# Shaping a minibinder against a DUF4241 protein

The target was a DUF4241 domain-containing protein from Massilimicrobiota. Its binding site combined several strands with neighboring loops, offering a mix of aromatic side chains, acidic groups and exposed backbone.

Target sequence: MNNIEKITKRDNVEYIGDIELDKECTVSDPCYNMETWCMCKLKDMLPGNYHCFIKKNNDGLVSTLYIYHEKYIREPKTMIDFVSVDSGQAGFYDSDYFIKTRGKDDEEWKWYKEICSLTYHSDSSELTGGTKDKKCCVSSSGDGDGSYPLFIHKNTKGQIVSACIQYL

The starting minibinder, 63 residues long: MEGMTRAQMFARLRALLVYAWRNPRETTPERLREIRELVEAIGGKHPARAAGVVERRVAEAQQ

Structure prediction before any mutation:
Amino acid sequence: MNNIEKITKRDNVEYIGDIELDKECTVSDPCYNMETWCMCKLKDMLPGNYHCFIKKNNDGLVSTLYIYHEKYIREPKTMIDFVSVDSGQAGFYDSDYFIKTRGKDDEEWKWYKEICSLTYHSDSSELTGGTKDKKCCVSSSGDGDGSYPLFIHKNTKGQIVSACIQYL
Amino acid sequence: MEGMTRAQMFARLRALLVYAWRNPRETTPERLREIRELVEAIGGKHPARAAGVVERRVAEAQQ
């Protein structure tokens, strides 16, 4: 059984796609177009492909957004920071991608509108998550706006191999 | 806050919030008071929201 299948066996967990990360990952609400206290930078990521998942509670709200390096299934249990949210959503981004993309959107909001369509499917009224450009994954943030704990797990070499934002 | 810049206040608040979240049973009223003083000095809704999360966790752990 591959690692995606192992993780999706957990109750109410959905695979939402893959992202490619280098050493630095930004964790942020996509509405911020400049550096702010509301975001966190994860340094020392193990570079590579990450499987991305959401967990929903019984009311259909996203309770957790997870990323796991494709070779690992260890739960992210070390709380290291808070992520603050103003647009009811948050995500994990390759940092170079995030800096480049948020500057691109400052006049037309095209990228931001595409992100919003990943976290809210208007045809089904579903609050959910998704991936874009293989460089970001995003989700609805539980009850919406707030500050949420960020957890990681490091391998024996001190590299981050999994992380999650716990909304609920 | 004693001659601290805004950037220094944010950094100190972040460290105090993480410590208190990780160690709720060891978090003293004096630590919570410093968190609140920094929240008041910084202003804005997000420091207050993060402090509220930590305070609820500390209260639950010390019941």

All structures and effects on binding described here came from computational prediction, and none was measured in a laboratory.

In the starting model, the binder's helix 1 ran from target W37 across the strand carrying M79 to F82. Helix 3 also met target W37 and F82, and reached target D86. Each mutant was built from and compared with the parent, meaning the best design up to that point.

## The contacts around target F82 and W37

With W to Q at position 21 of the binder, the interface was predicted to become far weaker. The tryptophan had rested against target M79, F82, P149 and F151, whereas the mutant could not be placed reliably. A flexible, polar glutamine was probably a poor substitute for a broad ring on this hydrophobic patch.

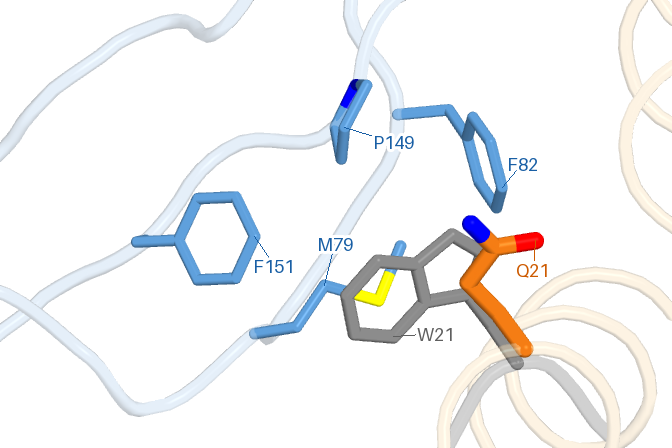
W to Q at position 21 beside target M79, F82, P149 and F151, with the old side chain gray, the new one orange and target residues blue. Throughout, dashed lines are the polar contacts of just the one model drawn; only those that persist from model to model count as bonds in the text.

When the binder took on R to E at position 14 and P to M at position 47, its predicted engagement was severely impaired. Binder R14 had formed a salt bridge with target D81 and a hydrogen bond to the backbone of target W37, a residue that binder P47 also touched. No dependable arrangement emerged for the mutant. Charge repulsion at position 14 was a plausible cause, although losing the rigid proline may also have mattered.

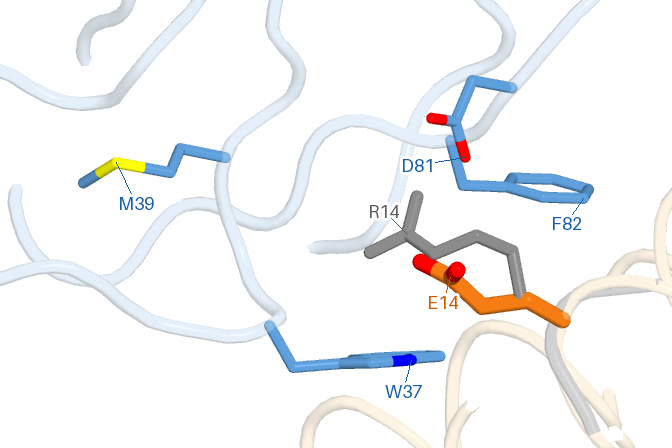
R to E at position 14, overlaid on the parent's pose, near target W37, M39, D81 and F82.

The binder bearing R to E at position 49 and V to A at position 54 was predicted to engage the target far more tightly than the parent. Position 49 gave up a salt bridge with target D86, stayed against target G146 and gained packing and a hydrogen bond with target S147. The small A54 only grazed target F82, where valine had packed. The new hydrogen bond may have outweighed these losses, but neither replacement was tested alone. Both were carried forward.

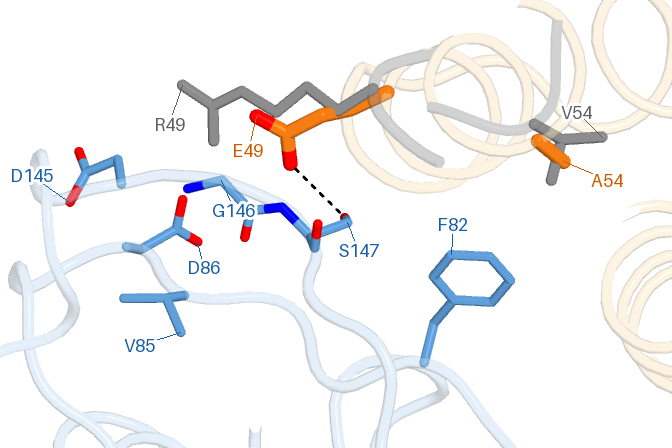
R to E at position 49 and V to A at position 54, with target F82, D86, G146 and S147.

## The hydrophobic patch and the binder's loops

Under W to Y at position 21 and G to D at position 44, the modelled interface became stronger, and this mutant became the parent. Tyrosine retained the contacts with target M79, F82, P149 and F151, suggesting that a smaller aromatic ring sufficed. Binder loop position 44 made no lasting contact before or after, while binder H46 gained a backbone hydrogen bond to target S147. The credit could not be divided between the replacements.

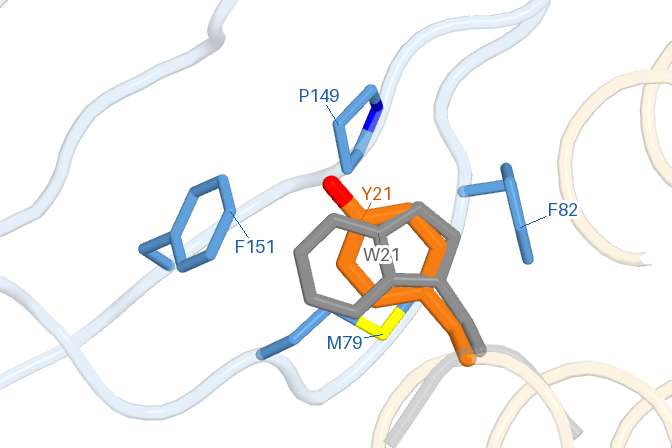
W to Y at position 21 beside target M79, F82, P149 and F151.

Giving the binder P to L at position 47 and A to Q at position 54 was expected to impair engagement greatly. Binder P47 had lain against target W37, and binder A54 had just reached target F82. The mutant's placement was uncertain. Proline may have helped shape the beginning of helix 3, or the longer, polar glutamine may have fitted poorly beside the target's ring.

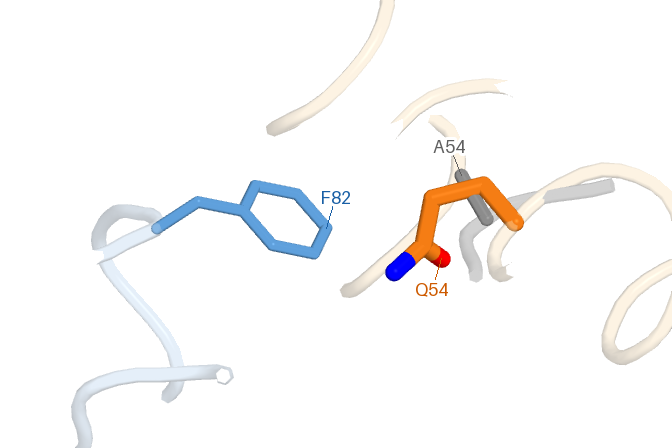
A to Q at position 54, overlaid on the parent's pose, beside target F82.

The mutant with R to E at position 25 was predicted to bind about as tightly as the parent, which was retained. Neither side chain at this loop position held a steady contact with the target, which probably explained the tolerance for charge reversal. The backbone hydrogen bond between binder H46 and target S147 disappeared, suggesting that it was not essential.

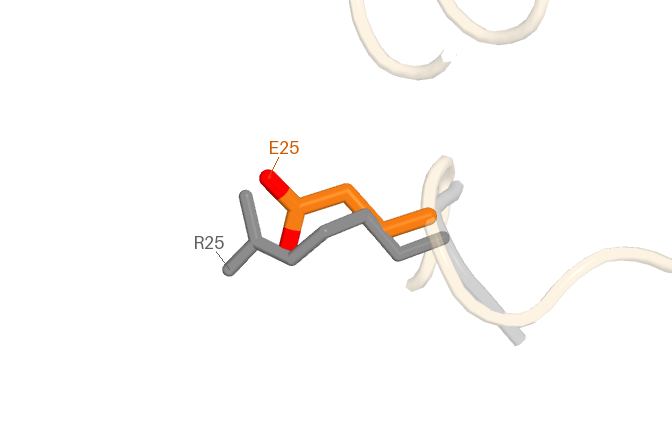
R to E at position 25, with no target residue near enough to be drawn.

## Where the helices meet the target's strands

With A to I at position 50, the computed interface became much weaker. Isoleucine kept alanine's contacts with target W37 and F82 and added target S147. However, binder L17 came away from target F82, and binder H46 lost its backbone bond to target S147. The branched side chain may have acted as a wedge, touching more of the target while disturbing the surrounding fit.

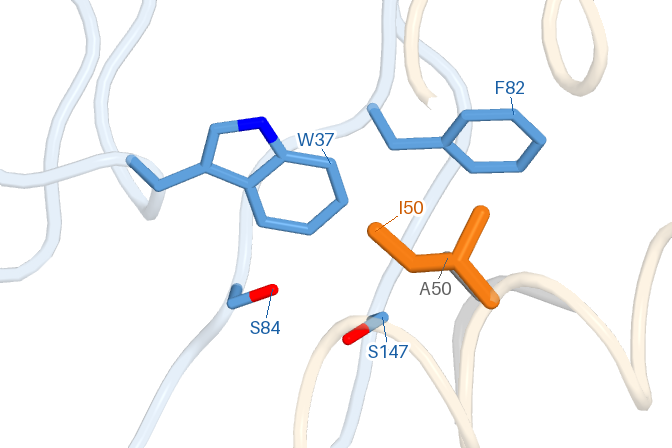
A to I at position 50 among target W37, F82, S84 and S147.

Introducing V to A at position 18 and K to Q at position 45 sharply impaired predicted engagement. Alanine scarcely reached target M79 and I80, which valine had covered, and glutamine lost the salt bridge to target D86. Other contacts shifted too: for example, binder L13 and L17 gained contact with target W37 while binder H46 lost it. Reduced hydrophobic packing, the missing charge pair or both could have been responsible.

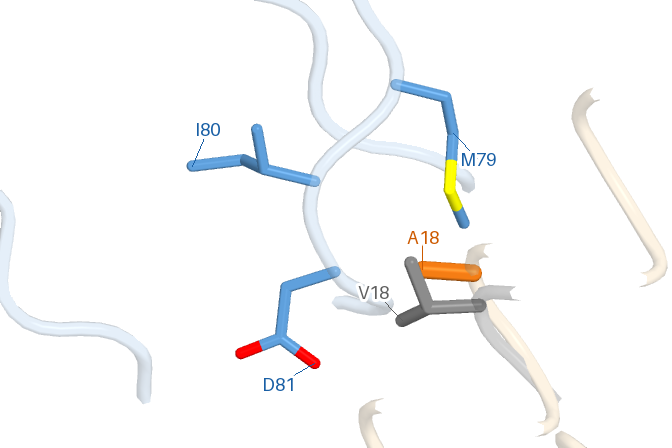
V to A at position 18 beside target M79, I80 and D81.

The binder carrying R to N at position 22 was predicted to hold the target more tightly than the parent, and it became the new parent. Arginine had by this stage only packed against target M79, whereas asparagine formed a hydrogen bond to that residue's backbone. A short amide seemed well suited to reaching the strand, and the gain came even though binder Y21 lost contact with target F82.

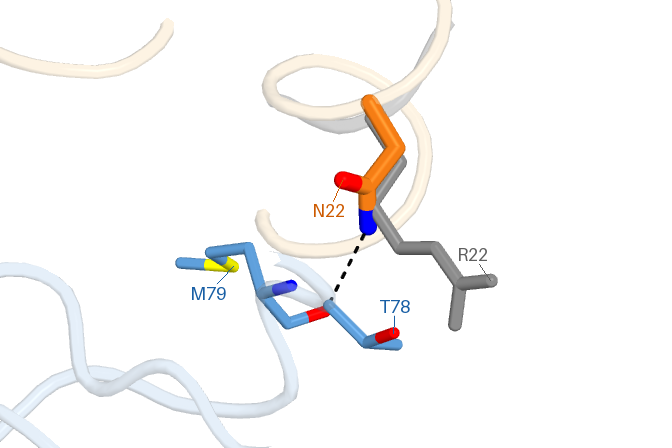
R to N at position 22 beside target T78 and M79.

Under R to I at position 14 and A to E at position 50, the interface was expected to become far weaker. The mutant had no trustworthy bound arrangement. Isoleucine's side chain could not reproduce arginine's polar bonds to target D81 and W37, and glutamate brought bulk and charge to where alanine had sat against target W37 and F82. Either change could have been costly.

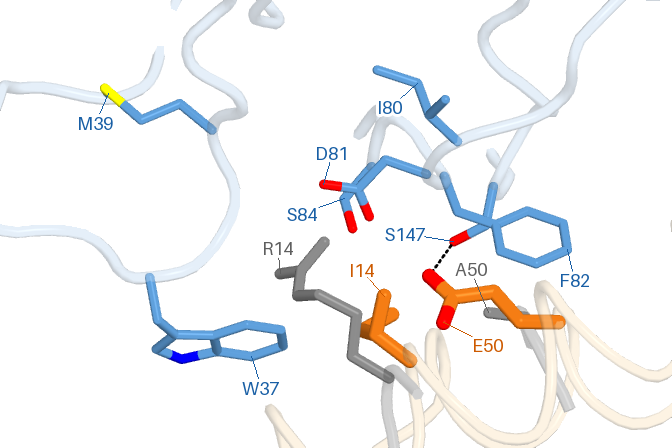
A to E at position 50 and R to I at position 14, with target W37, D81, F82 and S147.

When the binder received N to F at position 22 and E to A at position 49, its modelled engagement was heavily impaired. The parent's side chains had made hydrogen bonds to the target's M79 backbone and to target S147, respectively. Neither new side chain could form such a bond, a likely explanation, although the mutant's position was too uncertain to read its contacts.

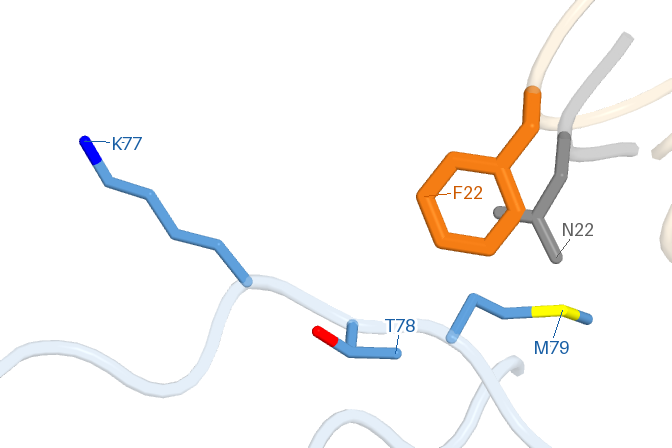
N to F at position 22 near target K77, T78 and M79.

The mutant with A to P at position 50 was predicted to bind far less tightly than the parent. Alanine had nestled against target W37 and F82, and no convincing complex emerged with proline. Because proline lacks a backbone amide hydrogen and restricts the chain's geometry, it may have distorted this part of helix 3.

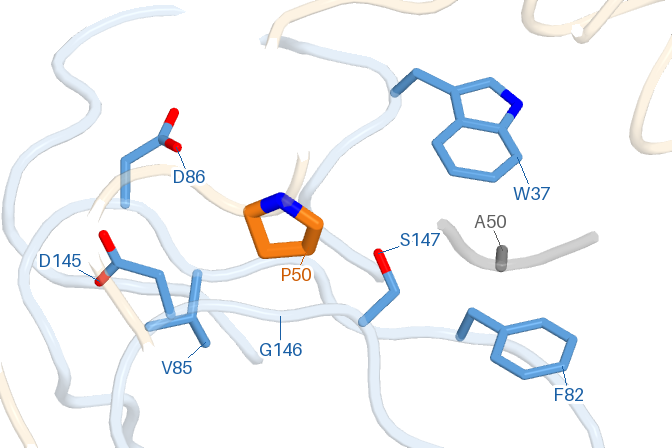
A to P at position 50, overlaid on the parent's pose, near target W37, F82, D86 and S147.

## The target's acidic residues and their aromatic neighbors

With L to D at position 17 and E to K at position 49, the predicted interface became much weaker. Aspartate still touched target F82, but put a charge against the ring in place of leucine's hydrocarbon. Lysine only brushed target D86, G146 and S147, without glutamate's hydrogen bond. Binder Y21 regained target F82, while binder H46 lost its bond to target S147. Both replacements plausibly contributed to the decline.

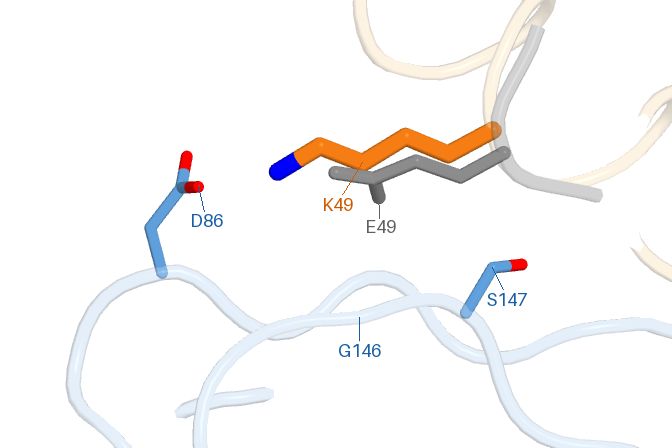
E to K at position 49 beside target D86, G146 and S147.

When the binder took on R to K at position 14, its engagement was predicted to be roughly preserved. Lysine kept the salt bridge to target D81, the hydrogen bond to the target's W37 backbone and the packing on both. Binder E49 also gained a bond to the backbone of target S147. Either long, positive side chain appeared to serve here, and the parent kept its arginine.

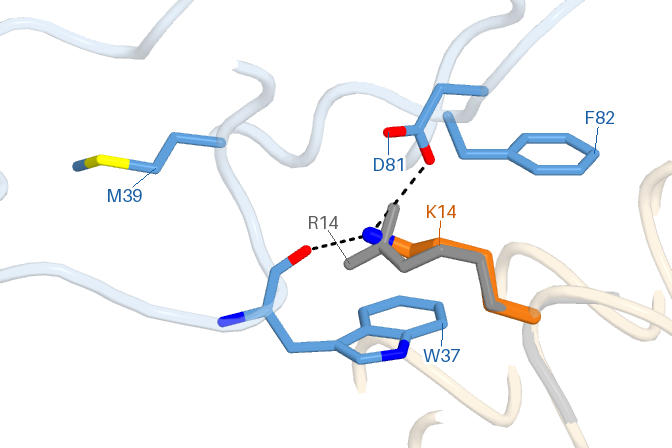
R to K at position 14 near target W37, M39, D81 and F82.

The binder bearing L to G at position 17 was expected to engage far less tightly than the parent. Leucine had leaned on target F82, and the mutant could not be positioned with confidence. Glycine removed the hydrophobic side chain and may also have loosened helix 1.

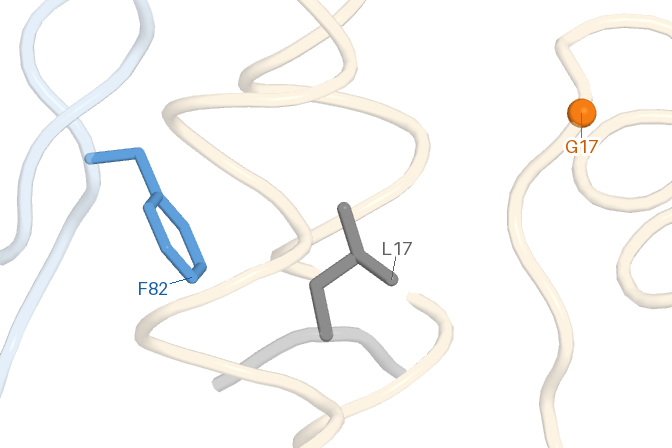
L to G at position 17, overlaid on the parent's pose, beside target F82.

Under R to P at position 14 and H to F at position 46, the computed interface became far weaker. Proline still touched target W37 but lost the hydrogen bond to it and the salt bridge with target D81. Phenylalanine kept histidine's packing and added target V85, yet lacked the hydrogen bond to target D86. Binder E49 also let go of target G146 and S147. Packing apparently could not offset the lost polar bonds, and proline may have strained helix 1.

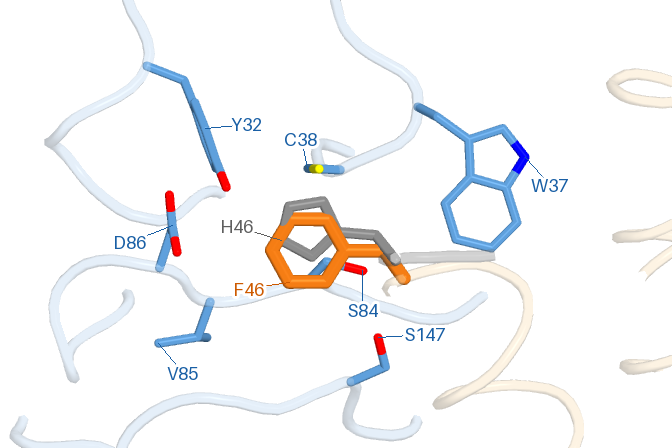
H to F at position 46 among target Y32, W37, C38, S84, V85, D86 and S147.

Combining R to K at position 14 with L to F at position 17 strongly impaired predicted engagement. Phenylalanine reached target W37 as well as F82, while lysine kept its salt bridge to target D81 but lost both its packing and its hydrogen bond with target W37. Since lysine alone had been tolerated, the bulkier ring, by itself or together with lysine, was the likely cause.

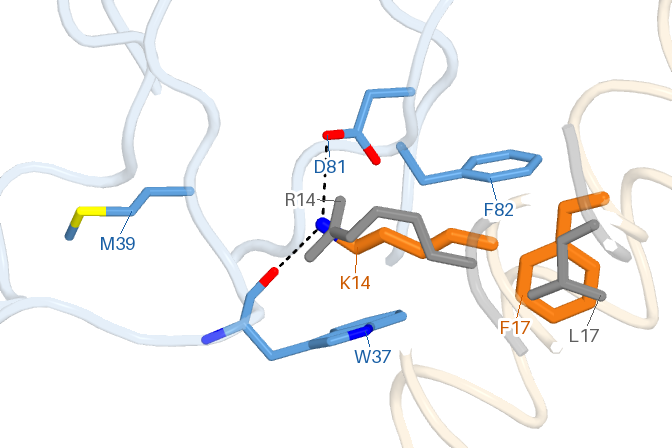
R to K at position 14 and L to F at position 17, with target W37, M39, D81 and F82.

## The whole interface

The best design carried W to Y at position 21, R to N at position 22, G to D at position 44, R to E at position 49 and V to A at position 54. It was predicted to bind far better than the starting design, with a confidently modelled interface.

Final sequence: MEGMTRAQMFARLRALLVYAYNNPRETTPERLREIRELVEAIGDKHPAEAAGVAERRVAEAQQ

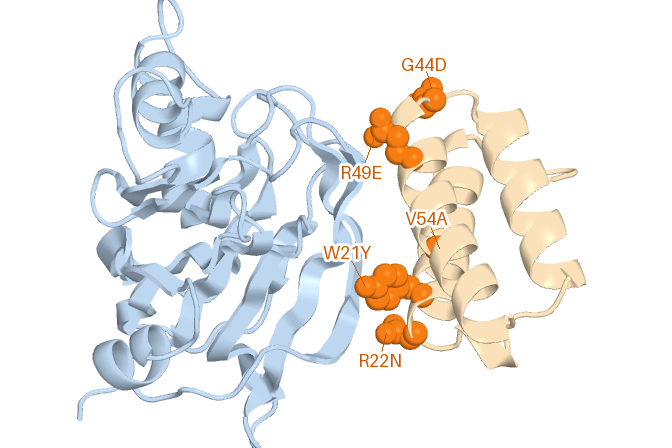
The final complex, with the target pale blue, the binder pale orange and the side chains that differ from the start as orange spheres.

On binder helix 1, the predictions favored arginine or lysine at position 14, linking target D81 with the backbone of target W37. They favored leucine at 17 against target F82, an aromatic ring at 21 over target M79, P149 and F151, and asparagine at 22 for the target's M79 backbone. Binder F10 and V18 completed this hydrophobic face.

On helix 3, the clearest preference was for a small alanine at position 50, against target W37 and F82. The favored design also paired binder E49 with target S147 and binder K45 and H46 with target D86, while binder P47 and V53 packed against target W37 and F82, respectively. None of those five was tested alone, so their individual requirements remained less certain.

The predictions argued against isoleucine or proline at binder position 50, glycine at 17 and glutamine at 21. Paired replacements suggested further caution about removing the positive charge at 14, placing a charge or a larger ring at 17, or giving up the hydrogen bonds at 22, 46 and 49. Overall, they favored hydrophobic side chains sized to fit the target's rings, flanked by polar groups that reached its aspartates, serine and backbone.